The surface covered by the binder in this example was a patch of loops and strands where hydrophobic residues such as Leu18, Pro19 and Met37 sat beside polar ones and the charged Glu20. It belongs to NADH dehydrogenase [ubiquinone] 1 alpha subcomplex assembly factor 3 from Pleomorphomonadaceae, and the sequence below may be only one domain of that protein. The binder was a nanobody, a single antibody domain that grips its target mainly through three loops, CDR1, CDR2 and CDR3. Every structure and every outcome described here is a model's computed estimate of the interface; nothing was measured at the bench.

Target sequence: MKLFGPRGRPLERREQHLPEQVPVDAYGNGGFRFGGMSHRGSILILPSGVHGWAAVTPADITADSLALVLDEAAGLDMLLVGTGNDLVPLKRDAADSLREHGVKHEAMSTGAAVRLFNVMLGERRRFAAALLAVD

Starting nanobody: QVQLQESGGGLVQAGGSLRLSCAASGRTSGISSMGWFRQAPGKEREFVAAIRFLSGTTNYADSVKGRFTISRDNAKNTVYLQMNSLKPEDTAVYYCAAISRDEYGRPKVYWGQGTQVTVSS

Backbone model:
Amino acid sequence: MKLFGPRGRPLERREQHLPEQVPVDAYGNGGFRFGGMSHRGSILILPSGVHGWAAVTPADITADSLALVLDEAAGLDMLLVGTGNDLVPLKRDAADSLREHGVKHEAMSTGAAVRLFNVMLGERRRFAAALLAVD
Amino acid sequence: QVQLQESGGGLVQAGGSLRLSCAASGRTSGISSMGWFRQAPGKEREFVAAIRFLSGTTNYADSVKGRFTISRDNAKNTVYLQMNSLKPEDTAVYYCAAISRDEYGRPKVYWGQGTQVTVSS
């Protein structure tokens, strides 16, 4: 199975932590815990599983940094975006890229995104999450 | 809930092969995927390989692609990790994991106790 998207960004995929979406058990101190695993930094929770994400601040959320999300867009209806301590609307290029690929998004604080993702996990709807780490 | 038993670890020379096994027992009907992870001394546990039960899709960490193969025996709820062309950097405790879903589809990760693999030069 090829995991390259149209932009050929294979380095992000070497940080895969789990092969499926699972609940986020804790966040803070610049990282996340999930399923007995942990990650320092931001994460993407996609249909393909839990991955590390290079974005650090809301300004880093771009069409380029969302490449893995866009690669899996055919399997997604909605992306929850945790933008850190506070809600920060996505930059136009990121929002436009998601819309062009048929993916709706909801921006909110990372804590809110974690809580909503955990509640919605297990539904038949096709959700993903892009979560910036917070301290 | 789900219990996992690893076997097949041991000491092997660089370039050699080992086959790890992981048998699942307990409430196995909800298992949606199983996989292998490893933890070397002083490092975080890392993903190695996984197989999804429904689709048969396999995924591998870049460091093991082409050398390791995950496979499954549905009749026994057992997965295997064939490790070829072993290198000293493959030395680690290898853990089996299963993701099992409850009646509401909510996933939980279960871990085995681990089996040591040591690759000497």

Both chains are numbered sequentially from their first residue, not by an antibody numbering scheme.

In the modelled starting complex, much of the contact gathered around the target's Pro19 and Glu20. From CDR1, the binder's Ser32 and Ser33 hydrogen-bonded to target Glu20. From CDR2, binder Ala50 rested against target Pro19, while the side chain of binder Arg52 hydrogen-bonded to the target's backbone at Pro19 and Pro47. From CDR3, binder Ile99 lay against Pro19 and Glu20, Arg101 formed a salt bridge with Glu20, Pro107 touched Leu121 and Val109 touched Gly35. The binder's framework added Phe37, Arg45, Phe47 and Trp111, which mainly covered target Leu18, Met37, Gln16 and His17. Each trial below changed the best design so far, and a variant replaced it only if it was predicted to be the better binder.

### Trial 1: p.Thr57Arg, p.Glu103Pro and p.Pro107Ala

The first trial combined a CDR2 substitution, p.Thr57Arg, with two in CDR3, p.Glu103Pro and p.Pro107Ala. Neither Thr57 nor Glu103 had a lasting contact with the target, whereas Pro107 sat against the target's Leu121.

In simulations of the complex with the target, the triple variant was predicted to bind less favorably than the best design so far, so the starting design was kept. Arg57 and Pro103 still made no lasting contact. Ala107 touched target Val22 instead of Leu121, and binder Arg101 gained a hydrogen bond to the backbone of target Gln21. Alanine is smaller than proline and offers less hydrophobic surface, which may have contributed, but the three substitutions were not separated.

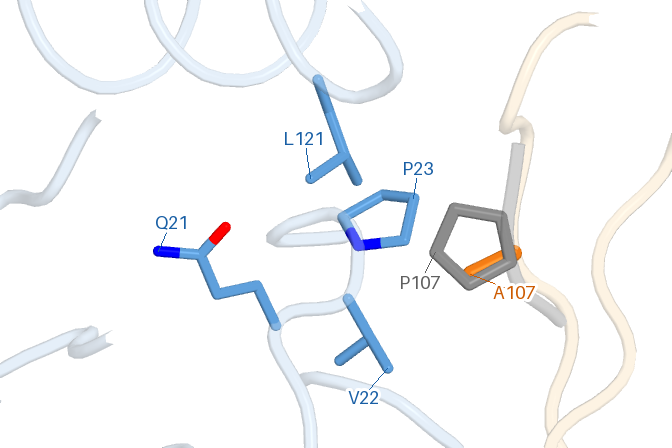
Close-up of p.Pro107Ala, with the old side chain in gray, the new one in orange and target residues Gln21, Val22, Pro23 and Leu121 in blue. Only one of the repeated predictions is pictured each time, with dashes for its possible hydrogen bonds; the text goes by what most predictions agree on, which may be fewer bonds.

### Trial 2: p.Asn59Leu, p.Ile99Glu and p.Tyr104Phe

This trial placed p.Asn59Leu in CDR2 and p.Ile99Glu and p.Tyr104Phe in CDR3. Asn59 only grazed the target's Gln16, and Tyr104 only grazed Gly122. Ile99 made the substantial contact of the three, lying against Pro19 and Glu20.

If these three substitutions went ahead together, the best design so far was predicted to be the better binder of the target, by a large margin. The starting design stayed in place. The model could not place the variant reliably, so no new contacts can be described. A likely contributor was the negative charge of glutamate where a hydrophobic side chain had lain beside target Glu20, though the other two substitutions may also have mattered.

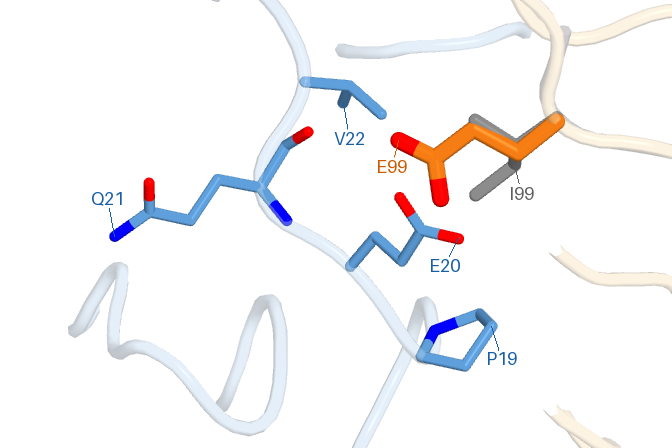
Close-up of p.Ile99Glu, laid onto the earlier design's pose, near target residues Pro19, Glu20, Gln21 and Val22.

### Trial 3: p.Thr57Glu and p.Pro107Ala

Here p.Pro107Ala returned, this time with p.Thr57Glu in CDR2. As before, Thr57 had no lasting contact and Pro107 sat against target Leu121.

Relative to the best design so far, the pair was predicted to be the worse binder, and the starting design was kept again. Glu57 remained clear of the target, and Ala107 again touched Val22 rather than Leu121. Since p.Pro107Ala had now lost beside either charge at position 57, the loss of proline's larger hydrophobic surface became a more plausible cause. It was still not proven, because position 57 changed both times.

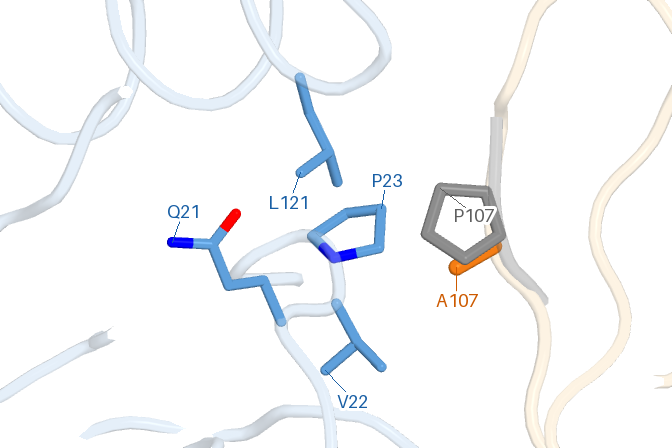
Close-up of p.Pro107Ala, with target residues Gln21, Val22, Pro23 and Leu121.

### Trial 4: p.Thr58Arg and p.Ile99Val

The next pair was p.Thr58Arg in CDR2 and p.Ile99Val in CDR3. Thr58 did not engage the target, while Ile99 covered Pro19 and Glu20.

The p.Thr58Arg and p.Ile99Val change seemed to hurt predicted binding, and the starting design remained the best. Arg58 found no partner on the target. Val99 kept its contact with Glu20 but lost the one with Pro19. Valine is hydrophobic like isoleucine but one carbon smaller, so reduced coverage is a reasonable inference, with some doubt left by the arginine.

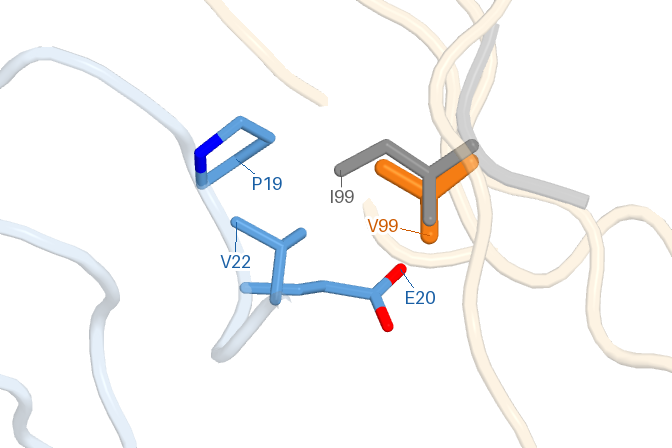
Close-up of p.Ile99Val, with target residues Pro19, Glu20 and Val22.

### Trial 5: p.Ala50Gly and p.Tyr104Asn

This trial paired p.Ala50Gly in CDR2 with p.Tyr104Asn in CDR3. Ala50 rested against target Pro19, and Tyr104 lightly brushed Gly122.

In simulations of the complex with the target, the double variant was predicted to bind less favorably than the best design so far, which was therefore unchanged. Gly50 kept only a faint contact with Pro19, and Asn104 brushed Gly122 much as tyrosine had. Glycine's side chain is only a hydrogen, so the weakened contact with Pro19 may explain part of the loss.

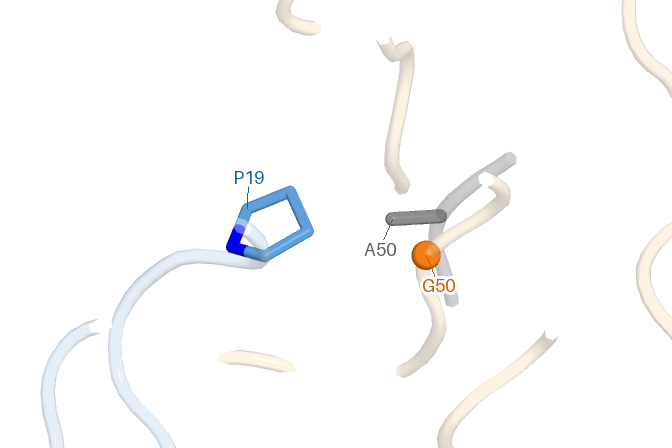
Close-up of p.Ala50Gly, with target residue Pro19.

### Trial 6: p.Ala50Met, p.Arg52Tyr and p.Thr58Ser

Three CDR2 substitutions came together: p.Ala50Met, p.Arg52Tyr and p.Thr58Ser. Ala50 touched Pro19, Arg52 hydrogen-bonded to the target's backbone at Pro19 and Pro47, and Thr58 had no lasting contact.

If all three went ahead, the best design so far was predicted to be the better binder of the target, again by a large margin. The starting design was retained. The variant had no trustworthy placement, so its contacts remain unknown. Methionine is much bulkier than alanine and may have crowded the surface near Pro19, but the simultaneous loss of Arg52 is an equally open explanation.

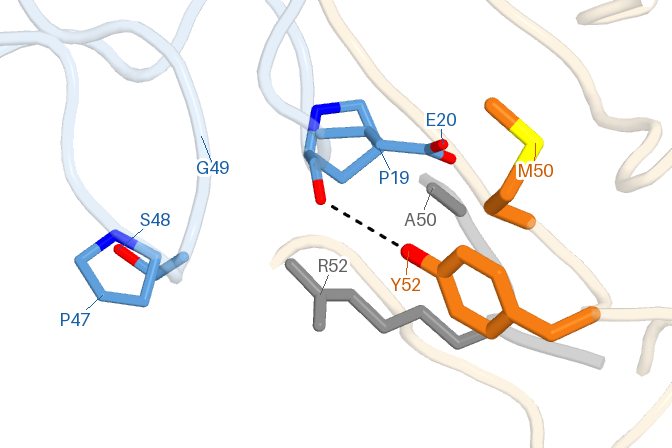
Close-up of p.Arg52Tyr and p.Ala50Met, with target residues Pro19, Glu20, Pro47, Ser48 and Gly49.

### Trial 7: p.Leu54Ser and p.Thr58Leu

This trial made p.Leu54Ser and p.Thr58Leu, both in CDR2. Neither Leu54 nor Thr58 had a lasting contact with the target.

Relative to the best design so far, the pair was predicted to be the better binder, and the variant became the new best design. Ser54 and Leu58 did not touch the target either. The contacts therefore do not explain the gain, and nothing shows which substitution was responsible.

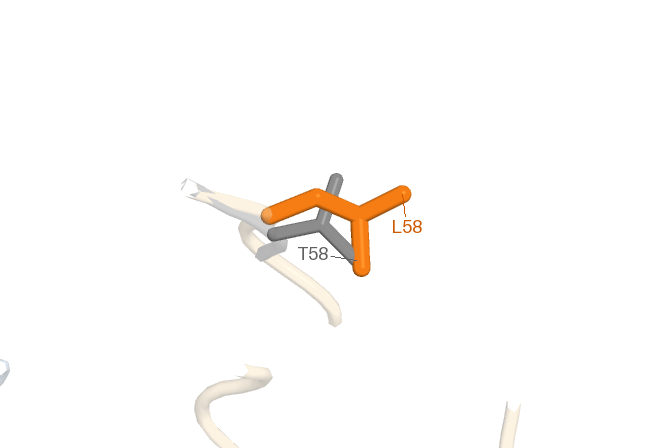
Close-up of p.Thr58Leu, with no target residue near enough to be drawn.

### Trial 8: p.Ile99Asn and p.Arg101Phe

Working from the new best design, this trial combined p.Ile99Asn and p.Arg101Phe in CDR3. Ile99 still covered Pro19 and Glu20. Arg101 had no lasting partner in this design's model, although it had bridged to Glu20 in the starting one.

The p.Ile99Asn and p.Arg101Phe change seemed to hurt predicted binding severely, and the design from Trial 7 was kept. No dependable placement emerged for the variant. Polar asparagine is a poor substitute for isoleucine against a hydrophobic proline, which may be part of the reason; the share due to position 101 is unknown.

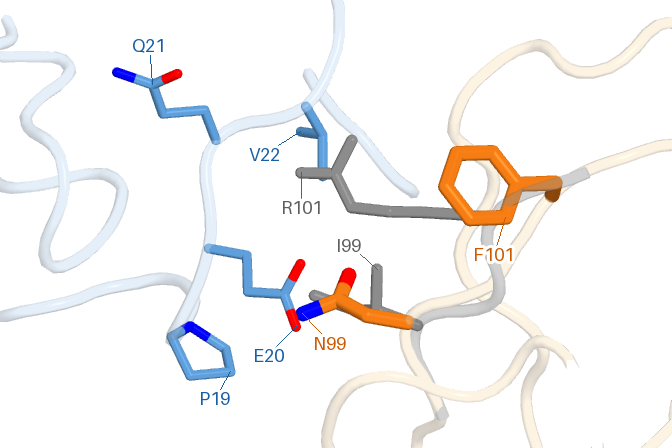
Close-up of p.Ile99Asn and p.Arg101Phe, laid onto the earlier design's pose, near target residues Pro19, Glu20, Gln21 and Val22.

### Trial 9: p.Arg106Thr and p.Lys108Arg

The substitutions were p.Arg106Thr and p.Lys108Arg, on either side of Pro107 in CDR3. Neither Arg106 nor Lys108 had a lasting contact with the target.

In simulations of the complex with the target, the double variant was predicted to bind more favorably than the best design so far and replaced it. Thr106 now rested against target Pro23, and Arg108 came just within reach of the same residue. Threonine is small and uncharged, which may suit a contact with proline better than arginine did, but the two substitutions were not tested apart.

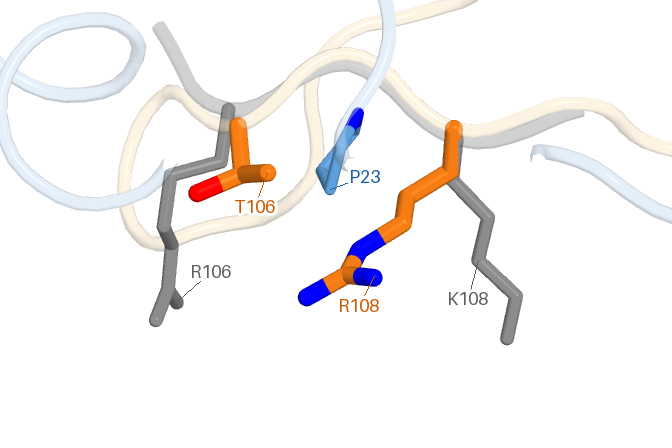
Close-up of p.Arg106Thr and p.Lys108Arg, with target residue Pro23.

### Trial 10: p.Arg101Trp and p.Val109Met

This trial made p.Arg101Trp and p.Val109Met, both in CDR3. In the best design so far, Arg101 sat near the target's Arg124, a pairing of like charges, and Val109 contacted Leu18 and Gly35.

If p.Arg101Trp and p.Val109Met went ahead, the best design so far was predicted to be the better binder of the target, by a large margin. The design from Trial 9 was carried on. The model gave no reliable view of the new contacts. Both new side chains were larger than the old ones, so crowding is one possibility.

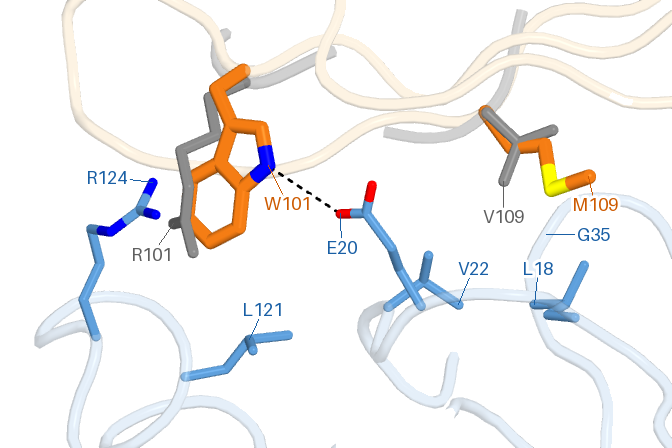
Close-up of p.Val109Met and p.Arg101Trp, with target residues Leu18, Glu20, Val22, Gly35, Leu121 and Arg124.

### Trial 11: p.Ile99Pro and p.Arg101Asn

The same region of CDR3 received p.Ile99Pro and p.Arg101Asn. Ile99 lay against Pro19 and Glu20, and Arg101 was again close to the similarly charged Arg124.

Relative to the best design so far, the pair was predicted to be a much worse binder, so that design stayed. The variant could not be placed with confidence. Proline is hydrophobic but smaller and more rigid than isoleucine, which may have cost coverage; the contacts cannot confirm this.

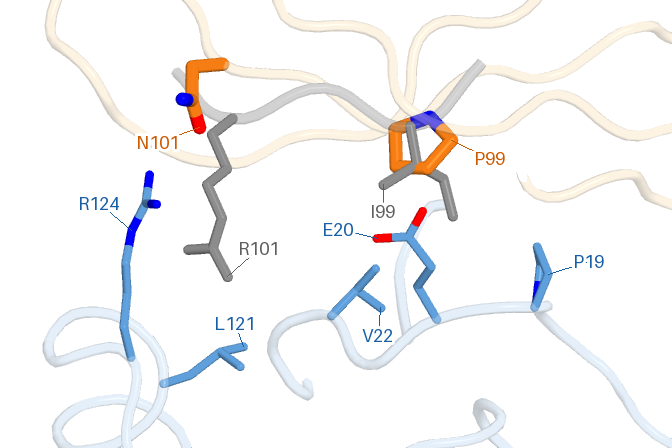
Close-up of p.Ile99Pro and p.Arg101Asn, laid onto the earlier design's pose, near target residues Pro19, Glu20, Val22, Leu121 and Arg124.

### Trial 12: p.Arg52His, p.Ile99Val and p.Pro107Ser

Three contacting residues changed at once, through p.Arg52His in CDR2 and p.Ile99Val and p.Pro107Ser in CDR3. Arg52 hydrogen-bonded to the backbone of target Pro47, Ile99 covered Pro19 and Glu20, and Pro107 touched Val22 and Leu121.

The combined change seemed to hurt predicted binding badly, and the best design was unchanged. The variant's contacts could not be resolved. All three new side chains were smaller than the old ones, so a general loss of coverage is plausible, without any one being singled out.

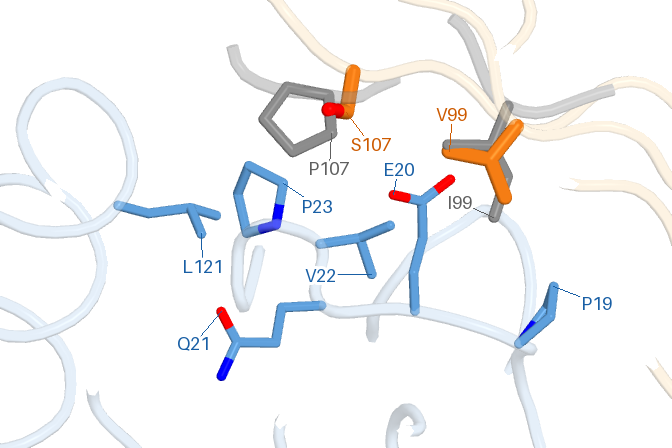
Close-up of p.Ile99Val and p.Pro107Ser, with target residues Pro19, Glu20, Gln21, Val22, Pro23 and Leu121.

### Trial 13: p.Met34Val, p.Thr57Ile and p.Asn59Gln

This trial joined p.Met34Val in CDR1 to p.Thr57Ile and p.Asn59Gln in CDR2. Met34 and Thr57 had no lasting contact, while Asn59 lay against target Gln16.

In simulations of the complex with the target, the triple variant was predicted to bind more favorably than the best design so far and took its place. Val34 and Ile57 still did not engage the target. Gln59 moved its contact to Pro19 and its side chain hydrogen-bonded to the backbone of Ser48, while binder Phe47 also gained contact with Pro19. Glutamine is one carbon longer than asparagine, and that extra reach may have helped, though the other two substitutions cannot be excluded.

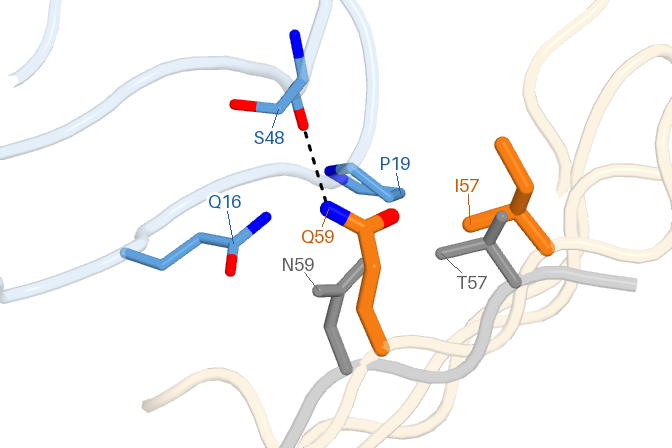
Close-up of p.Asn59Gln and p.Thr57Ile, with target residues Gln16, Pro19 and Ser48.

### Trial 14: p.Ala50Leu and p.Ile99Arg

The pair here was p.Ala50Leu in CDR2 and p.Ile99Arg in CDR3. Ala50 rested against Pro19, and Ile99 now covered Pro19, Glu20 and Val22.

If p.Ala50Leu and p.Ile99Arg went ahead, the best design so far was predicted to be the better binder of the target, by a large margin. The design from Trial 13 was kept. No reliable contacts could be read. Arginine put a charge where isoleucine had met hydrophobic Pro19 and Val22, a possible but unisolated cause, since leucine is also bulkier than alanine.

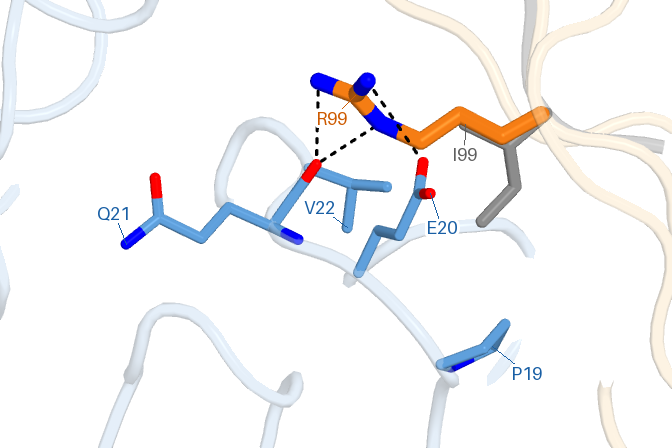
Close-up of p.Ile99Arg, with target residues Pro19, Glu20, Gln21 and Val22.

### Trial 15: p.Ser32Asn and p.Arg52Tyr

This trial combined p.Ser32Asn in CDR1 with p.Arg52Tyr in CDR2. Ser32 hydrogen-bonded to target Glu20, and Arg52 hydrogen-bonded to the backbone of Pro19 and Pro47.

Relative to the best design so far, the pair was predicted to be a much worse binder, and the design from Trial 13 was kept. Asn32 held the hydrogen bond to Glu20 and added contact with it. Tyr52 kept a hydrogen bond to Pro19's backbone and lay against that residue, but the one to Pro47 was gone. Binder Gln59 also lost its contacts with Pro19 and Ser48. Tyrosine has fewer hydrogen-bonding groups than arginine, which may account for the lost bond to Pro47.

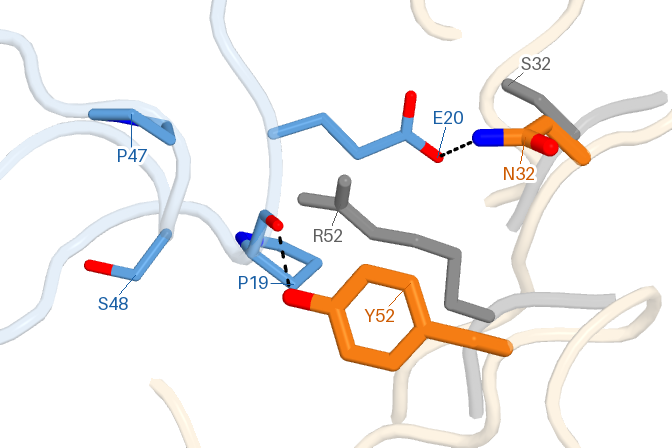
Close-up of p.Arg52Tyr and p.Ser32Asn, with target residues Pro19, Glu20, Pro47 and Ser48.

### The overall best design

The best design overall was the variant from Trial 13, which also carried the substitutions from Trials 7 and 9. It was predicted to bind far better than the starting design.

Final nanobody: QVQLQESGGGLVQAGGSLRLSCAASGRTSGISSVGWFRQAPGKEREFVAAIRFSSGILQYADSVKGRFTISRDNAKNTVYLQMNSLKPEDTAVYYCAAISRDEYGTPRVYWGQGTQVTVSS

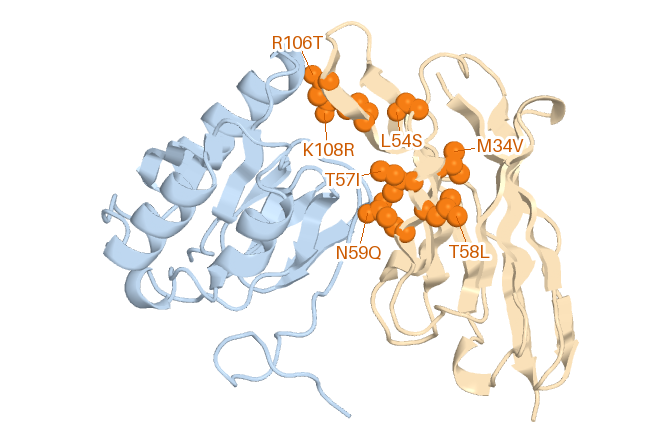
The whole final complex, with the target in pale blue, the binder in pale orange and the side chains that differ from the start as orange spheres.

### What this target wants from a binder

The predictions favored a compact hydrophobic center around target Pro19. Binder position 99 carried much of it: isoleucine was kept, while valine, asparagine, proline, glutamate and arginine all appeared in losing variants, always with other substitutions. Position 50 favored alanine, since smaller glycine and larger methionine and leucine all lost in company. Proline at 107 and valine at 109 also looked worth keeping.

Polar contacts framed that center. Arginine at 52 reached the target's backbone, and variants with tyrosine or histidine there were predicted to fare far worse, though never as single changes. Glutamine at 59 may help by reaching Pro19 and Ser48, and serines at 32 and 33 served Glu20. Threonine at 106 appeared to suit Pro23. Arginine at 101 is less clear: every replacement lost in company, yet its modelled surroundings shifted from Glu20 to the like-charged Arg124.

The predictions therefore advise against charged or polar side chains at 99, a change of size at 50 and the loss of arginine at 52. Substitutions at positions without lasting contacts, such as 54, 57 and 58, could still accompany predicted gains, for reasons the contacts do not show.